Side-chain edits in a minibinder against a DUF3284 protein

The target was a DUF3284 domain-containing protein from Ligilactobacillus saerimneri, or possibly one domain of it. Its binding site was mostly helical, with some loop residues, and mixed hydrophobic side chains with polar and charged ones.

Target sequence: MKLTTRINVSADYLFTRLVDVLLYDILRQTNRALTLNDLEGFEYQTDYGTERVVTRISNVQPGRGYRIDMRDSQGRIKFIERLKLRALRPDQVEVQLCKATSTTWYNPVRWGQELLYRHNLKKMLRTFEYGY

Starting binder, 68 residues: MSLEEFVEEKVREIVEKKYPKPGEPPPPNAVMWDVAAELEKEGLLSNENIKKAIKIYEGSGYFPYDIL

Backbone model:
């Protein structure tokens, strides 16, 4: 999935809001309360019953983006997420969010789930814009 | 009172006290820091209770994110 959109907030504001989402997800997965300064190189494990997955956060660039990847026990990439922010104006930012999984993209159910995800993400970005 | 009632009350208090403006809800990570502190004061802090509190918070009217 790739989403590109523009919202009328500063890059720093949006980055902070998106990092808050990421920190909450880490809290949900690990019961650990991190801060922005803890993110670069942070790794944690999730057990999916039949498979253990290691999540790693990298390329943390305040105001610009981050990368997340998930790898299985053999080091194979199961999921990559890249966030990139480009300031167009002091109060306007271009958001690029790229997500890729190892599952096939020709699955009609996945197509429907991807469209719902894109809608919900855009709604969340507009909510952040409203609170600016 | 039950854990559910306790957490719902603390979430309400934290959100309404710290973020009274309806257009600027507190980040969920910050809310859960405060909820965990309240659980610790009562001797209820545990991994199990944090997971339960997360579910209660996400089901409340105070959680600002759409769950993907």
């Amino acid at each position: 999935m790739k989403l590109t959109t523009r919202i009328n907030v500063s890059a720093d504001y949006l980055f902070t809001r998106l990092v808050d989402v990421l920190l909450y997800d880490i809290l949900r997965q690990t019961n650990r309360a991190l801060t922005l300064n803890d993110l670069e190189g942070f790794e944690y494990q999730t057990d999916y019953g039949t498979e253990r997955v290691v999540t790693r956060i990298s390329n943390v660039q305040p105001g610009r983006g981050y990368r997340i990847d998930m790898r299985d026990s053999q080091g194979r990439i199961k999921f990559i997420e890249r966030l990139k922010l480009r300031a167009l104006r002091p109060d306007q930012v271009e958001v690029q969010l790229c997500k890729a999984t190892s599952t096939t993209w020709y699955n009609p159910v996945r197509w429907g789930q991807e469209l719902l995800y894109r809608h919900n993400l855009k709604k969340m970005l507009r909510t952040f814009e409203y609170g600016y | 009172m039950s854990l559910e009632e306790f957490v719902e009350e603390k979430v309400r208090e934290i959100v309404e006290k710290k973020y009274p403006k309806p257009g600027e809800p507190p980040p969920p990570n910050a809310v859960m820091w405060d909820v965990a502190a309240e659980l610790e004061k009562e001797g209820l802090l545990s991994n199990e209770n944090i997971k339960k509190a997360i579910k209660i918070y996400e089901g409340s009217g105070y959680f600002p994110y759409d769950i993907l």

All structures and outcomes here were computed, and none was checked by experiment. Each step made one edit to the best binder so far, the incumbent, and was judged against it.

The first step, L68K at the binder's C terminus, was predicted to impair binding severely. Leu68 had no steady target contact, and the lysine variant could not be placed reliably, so the contacts did not explain the loss.

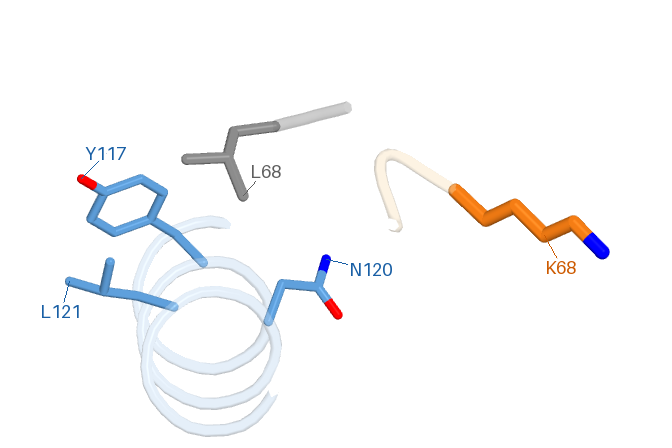
L68K laid onto the earlier pose, with the old side chain gray, the new one orange, and target Tyr117, Asn120 and Leu121 blue. Each close-up shows one of several predicted models, with close polar atoms joined by dashes; a bond that most other predictions lack is treated as absent in the text.

With N29Y, in the binder's second helix, predicted affinity fell sharply. Asn29 had rested against target Leu23 and Tyr24, whereas the variant had no dependable bound arrangement. The much larger ring may not have fitted the space.

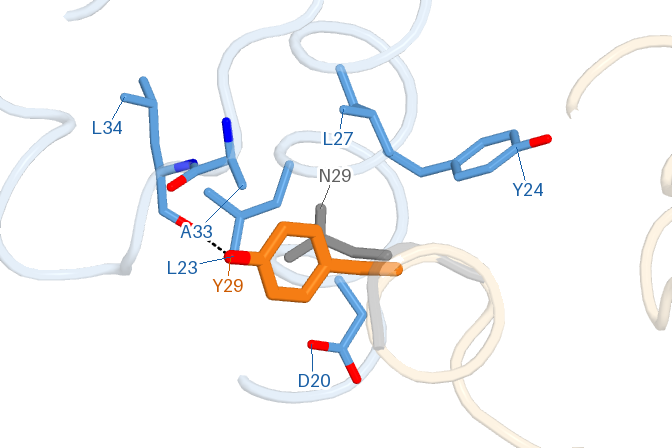
N29Y with target Asp20, Leu23, Tyr24 and Leu34.

I50E, in the binder's third helix, was expected to reduce affinity greatly. Ile50 had leaned on target Asn31, and with glutamate the binder's placement became uncertain. A carboxylate is costly to pull away from water, which may have made it a poor substitute for a hydrophobic contact.

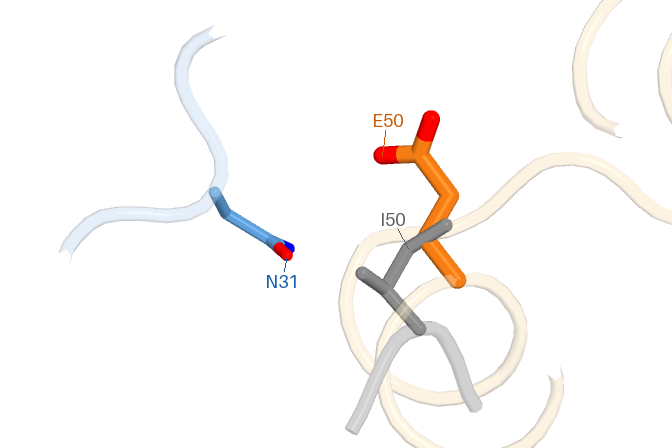
I50E with target Asn31.

Predicted affinity dropped steeply with M32L, in the second helix. Binder Met32 had packed against target Leu27, but no convincing complex emerged with leucine. Both are hydrophobic, so shape probably mattered: methionine is slender and flexible, while leucine is shorter and branched.

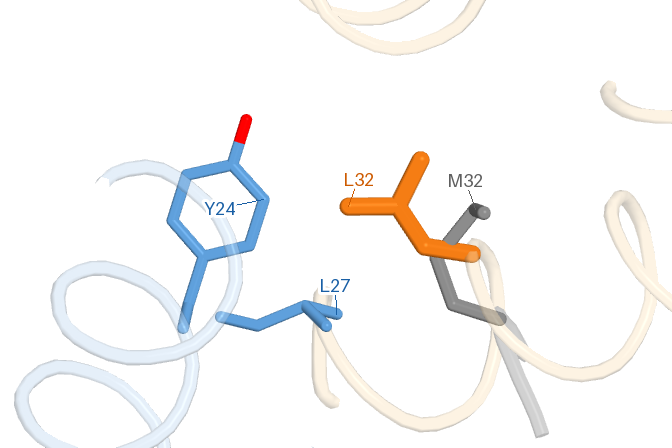
M32L with target Tyr24 and Leu27.

I67F, in the binder's C-terminal loop, was predicted to improve binding greatly, and the variant replaced the starting design as incumbent. Ile67 had made no lasting target contact. Phe67 lay against target Val21, Lys123, Met124 and Phe128 and formed a backbone hydrogen bond to Asn120, suggesting that its ring anchored the loop on a largely hydrophobic patch. Elsewhere some packing was lost, but binder Asn29 gained a hydrogen bond to the backbone of target Leu34, and binder Asp66 a backbone hydrogen bond to target Lys123.

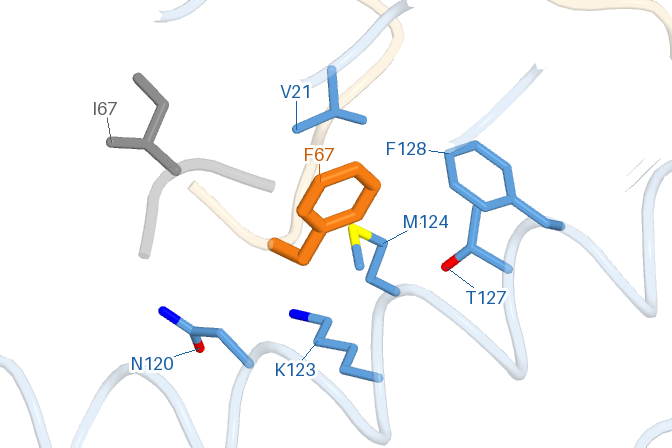
I67F, the old binder laid onto the new pose, with target Val21, Asn120, Lys123, Met124 and Phe128.

After E58F, in the third helix, predicted affinity fell far below the incumbent's. Binder Glu58 had formed a salt bridge with target Arg28 while both touching and hydrogen-bonding to target Tyr24. The variant could not be positioned with confidence, plausibly because phenylalanine can supply neither polar interaction.

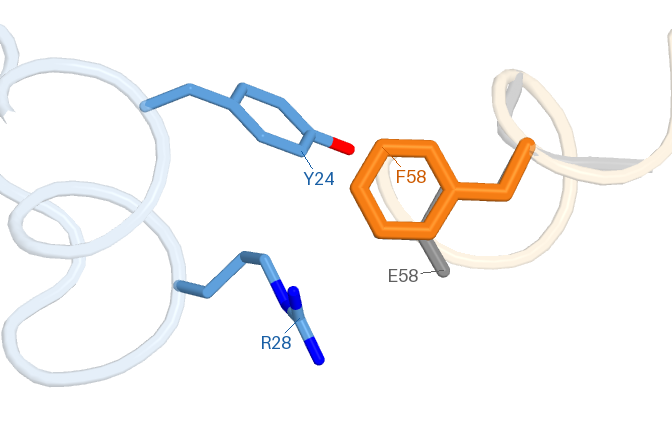
E58F laid onto the earlier pose, with target Tyr24 and Arg28.

F67N was expected to reduce affinity by a wide margin. Binder Asn67 kept the backbone hydrogen bond to target Asn120 and sat against that residue, but gave up the ring's contacts with Val21, Lys123, Met124 and Phe128. Binder Leu68 shifted from target Tyr24 to Met124. A small polar amide apparently could not cover the hydrophobic patch.

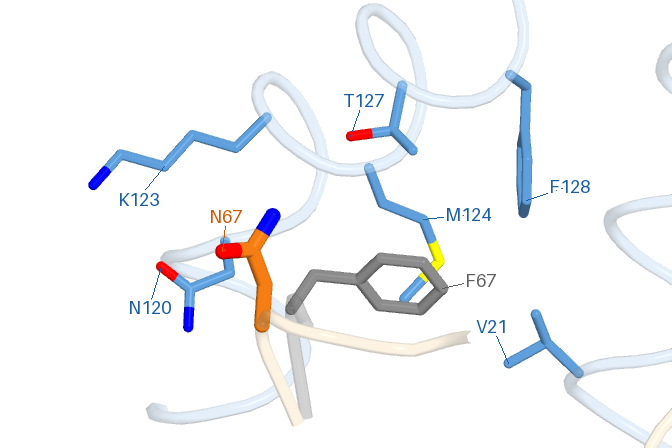
F67N with target Val21, Asn120, Met124 and Phe128.

Next door in the same loop, D66R was predicted to impair binding. Binder Asp66 had made a backbone hydrogen bond to target Lys123, which arginine only grazed. Placing a positive charge beside that lysine probably unsettled the loop, and binder Leu68 also lost its hold on target Tyr24.

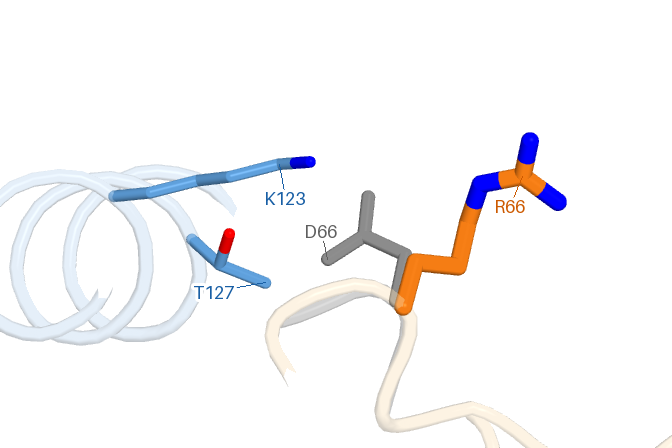
D66R with target Lys123 and Thr127.

L68A brought a large fall in predicted affinity. In this incumbent, binder Leu68 rested on target Tyr24, whereas alanine found no stable partner. The backbone hydrogen bonds from binder Asp66 and Phe67 also disappeared, although Asp66 gained a salt bridge with target Lys123. Taken with L68K, this suggested that a bulky hydrophobic terminal residue helped organize the loop.

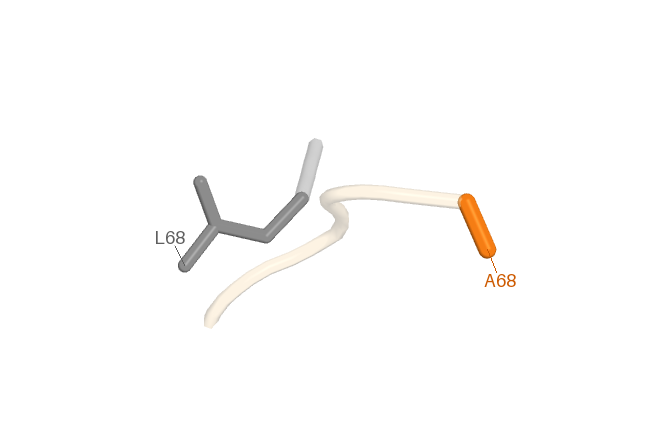
L68A, the old binder laid onto the new pose, with no target residue near enough to draw.

G23K, in the loop before the second helix, left predicted affinity essentially unchanged and was not kept. The glycine had no regular target contact, and lysine merely brushed target Tyr130 and Gly131, presumably too lightly to matter. A hydrogen bond from binder Asn47 to target Asn31 was lost without evident cost.

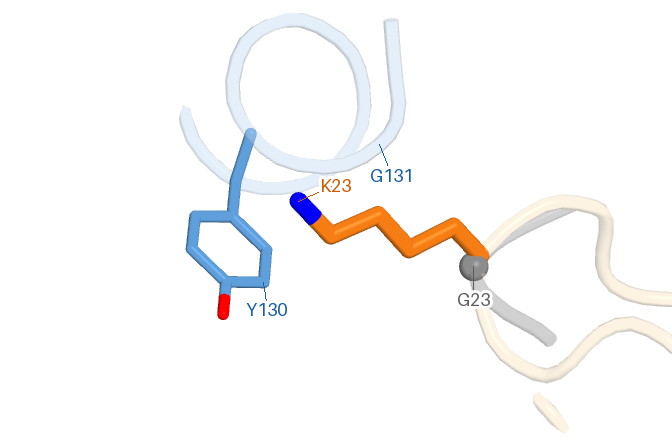
G23K with target Tyr130 and Gly131.

With W33K, in the second helix, predicted affinity rose, and the edit joined I67F in the incumbent. Tryptophan and lysine both lay against target Ala33, so the contacts offered no explanation. Perhaps a flexible chain with a charged tip suited this target loop better than a broad ring.

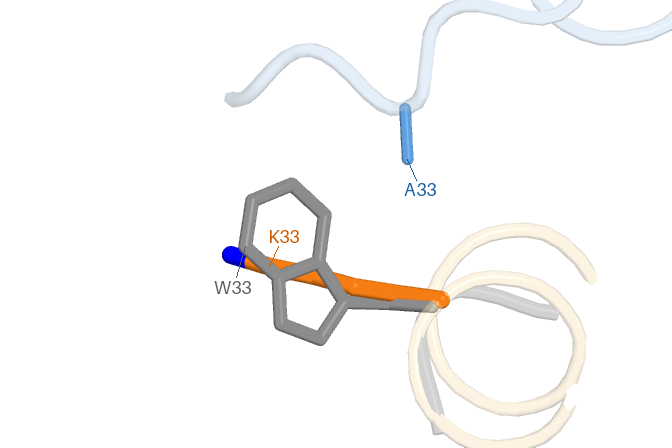
W33K with target Ala33.

F67L was predicted to impair binding severely. Binder Phe67 had covered target Val21, Lys123, Met124, Thr127 and Phe128, but leucine held no consistent contact, and the loop's backbone hydrogen bonds to target Asn120 and Lys123 vanished. As with the original isoleucine, hydrophobicity alone seemed insufficient without the ring's reach and flat face.

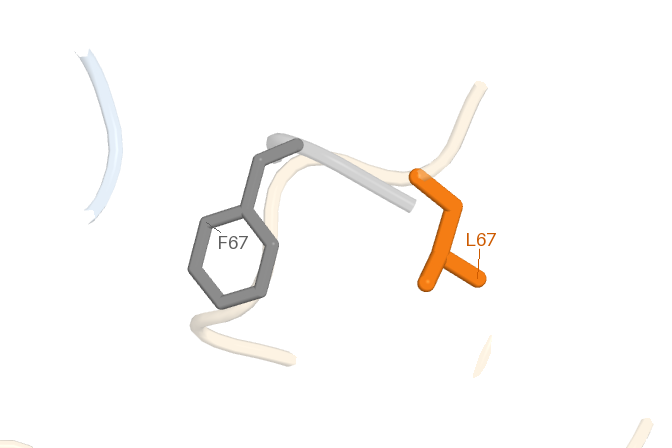
F67L, the old binder laid onto the new pose, with no target residue within drawing range.

N47K, in the third helix, was expected to reduce affinity. Binder Asn47 had hydrogen-bonded to target Asn31 through both backbone and side chain, while lysine made only glancing contact. The short amide was probably a better geometric match for its partner.

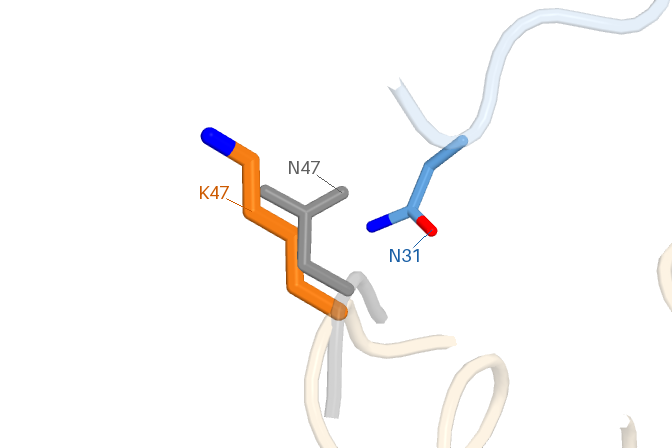
N47K with target Asn31.

Predicted affinity fell with F67H. Binder His67 only skimmed target Asn120 and Lys123, losing phenylalanine's hydrophobic packing and backbone hydrogen bond. The penalty was smaller than with leucine, hinting that a flat ring had some value even when too polar for the patch.

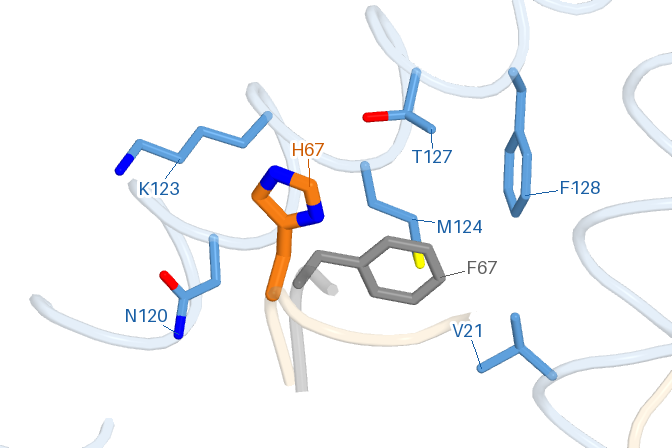
F67H with target Val21, Asn120, Lys123, Met124 and Phe128.

N47L was predicted to impair binding. Leucine still touched target Asn31 but made neither of asparagine's hydrogen bonds, and a new contact between binder Asn29 and target Ala33 did not compensate. Like the lysine result, this pointed to a preference for a compact polar residue.

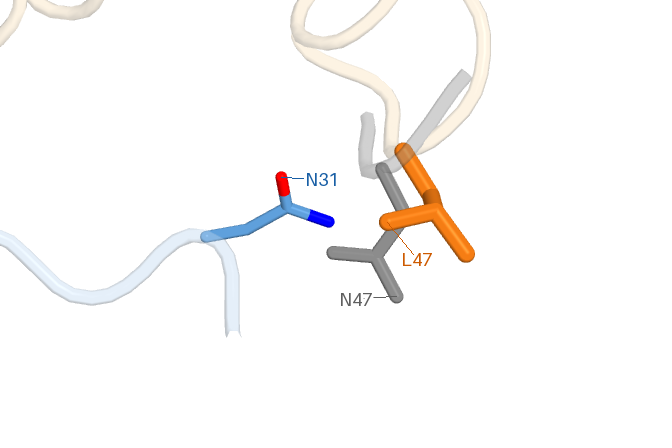
N47L with target Asn31.

K33R was expected to enhance affinity and was carried into the incumbent. Lysine had simply rested on target Ala33. Arginine kept that contact, hydrogen-bonded to the alanine's backbone and reached target Thr35, plausibly because its guanidinium group suits the free carbonyls of a loop. Farther away, binder Lys21 gained hydrogen bonds to the backbone of target Gly131 and Tyr132, while binder Asn47 and Asp66 lost hydrogen bonds, so the benefit may not have been purely local.

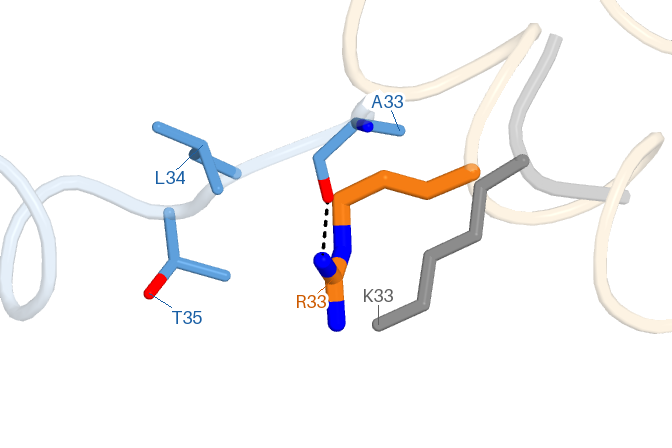
K33R with target Ala33, Leu34 and Thr35.

The best design overall therefore differed from the start by I67F and W33R, with a confidently modelled interface and much higher predicted affinity.

Final binder: MSLEEFVEEKVREIVEKKYPKPGEPPPPNAVMRDVAAELEKEGLLSNENIKKAIKIYEGSGYFPYDFL

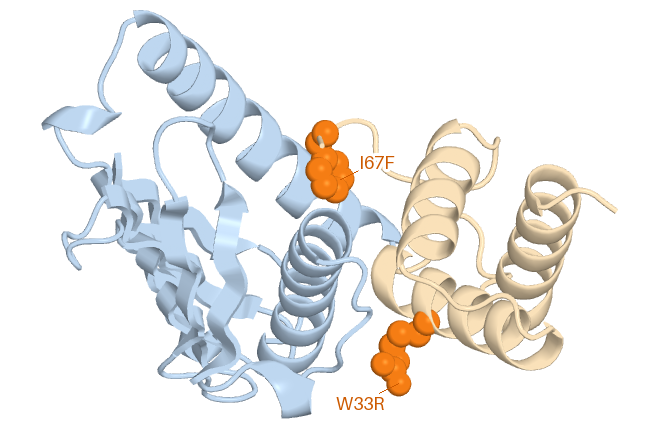
The whole final complex, with the target pale blue, the binder pale orange, and the side chains changed by W33R and I67F as orange spheres.

Above all, the predictions favored phenylalanine at binder position 67, facing the hydrophobic patch around target Met124, over isoleucine, leucine, asparagine or histidine. It was best flanked by Asp66, opposite target Lys123, and by Leu68. At binder position 33 they preferred a long, basic hydrogen-bond donor, ranking arginine above lysine and lysine above tryptophan.

Along the target stretch from Leu23 to Asn31, they favored a binder with compact Asn29, flexible Met32, hydrophobic Ile50 and acidic Glu58, the last paired with target Tyr24 and Arg28. Binder Asn47 also beat its replacements, although its contact did not persist in the final model. The changes to avoid, by these predictions, were aromatic bulk at binder positions 29 and 58, branching at 32, negative charge at 50, positive charge at 66, and a small or charged side chain at 68.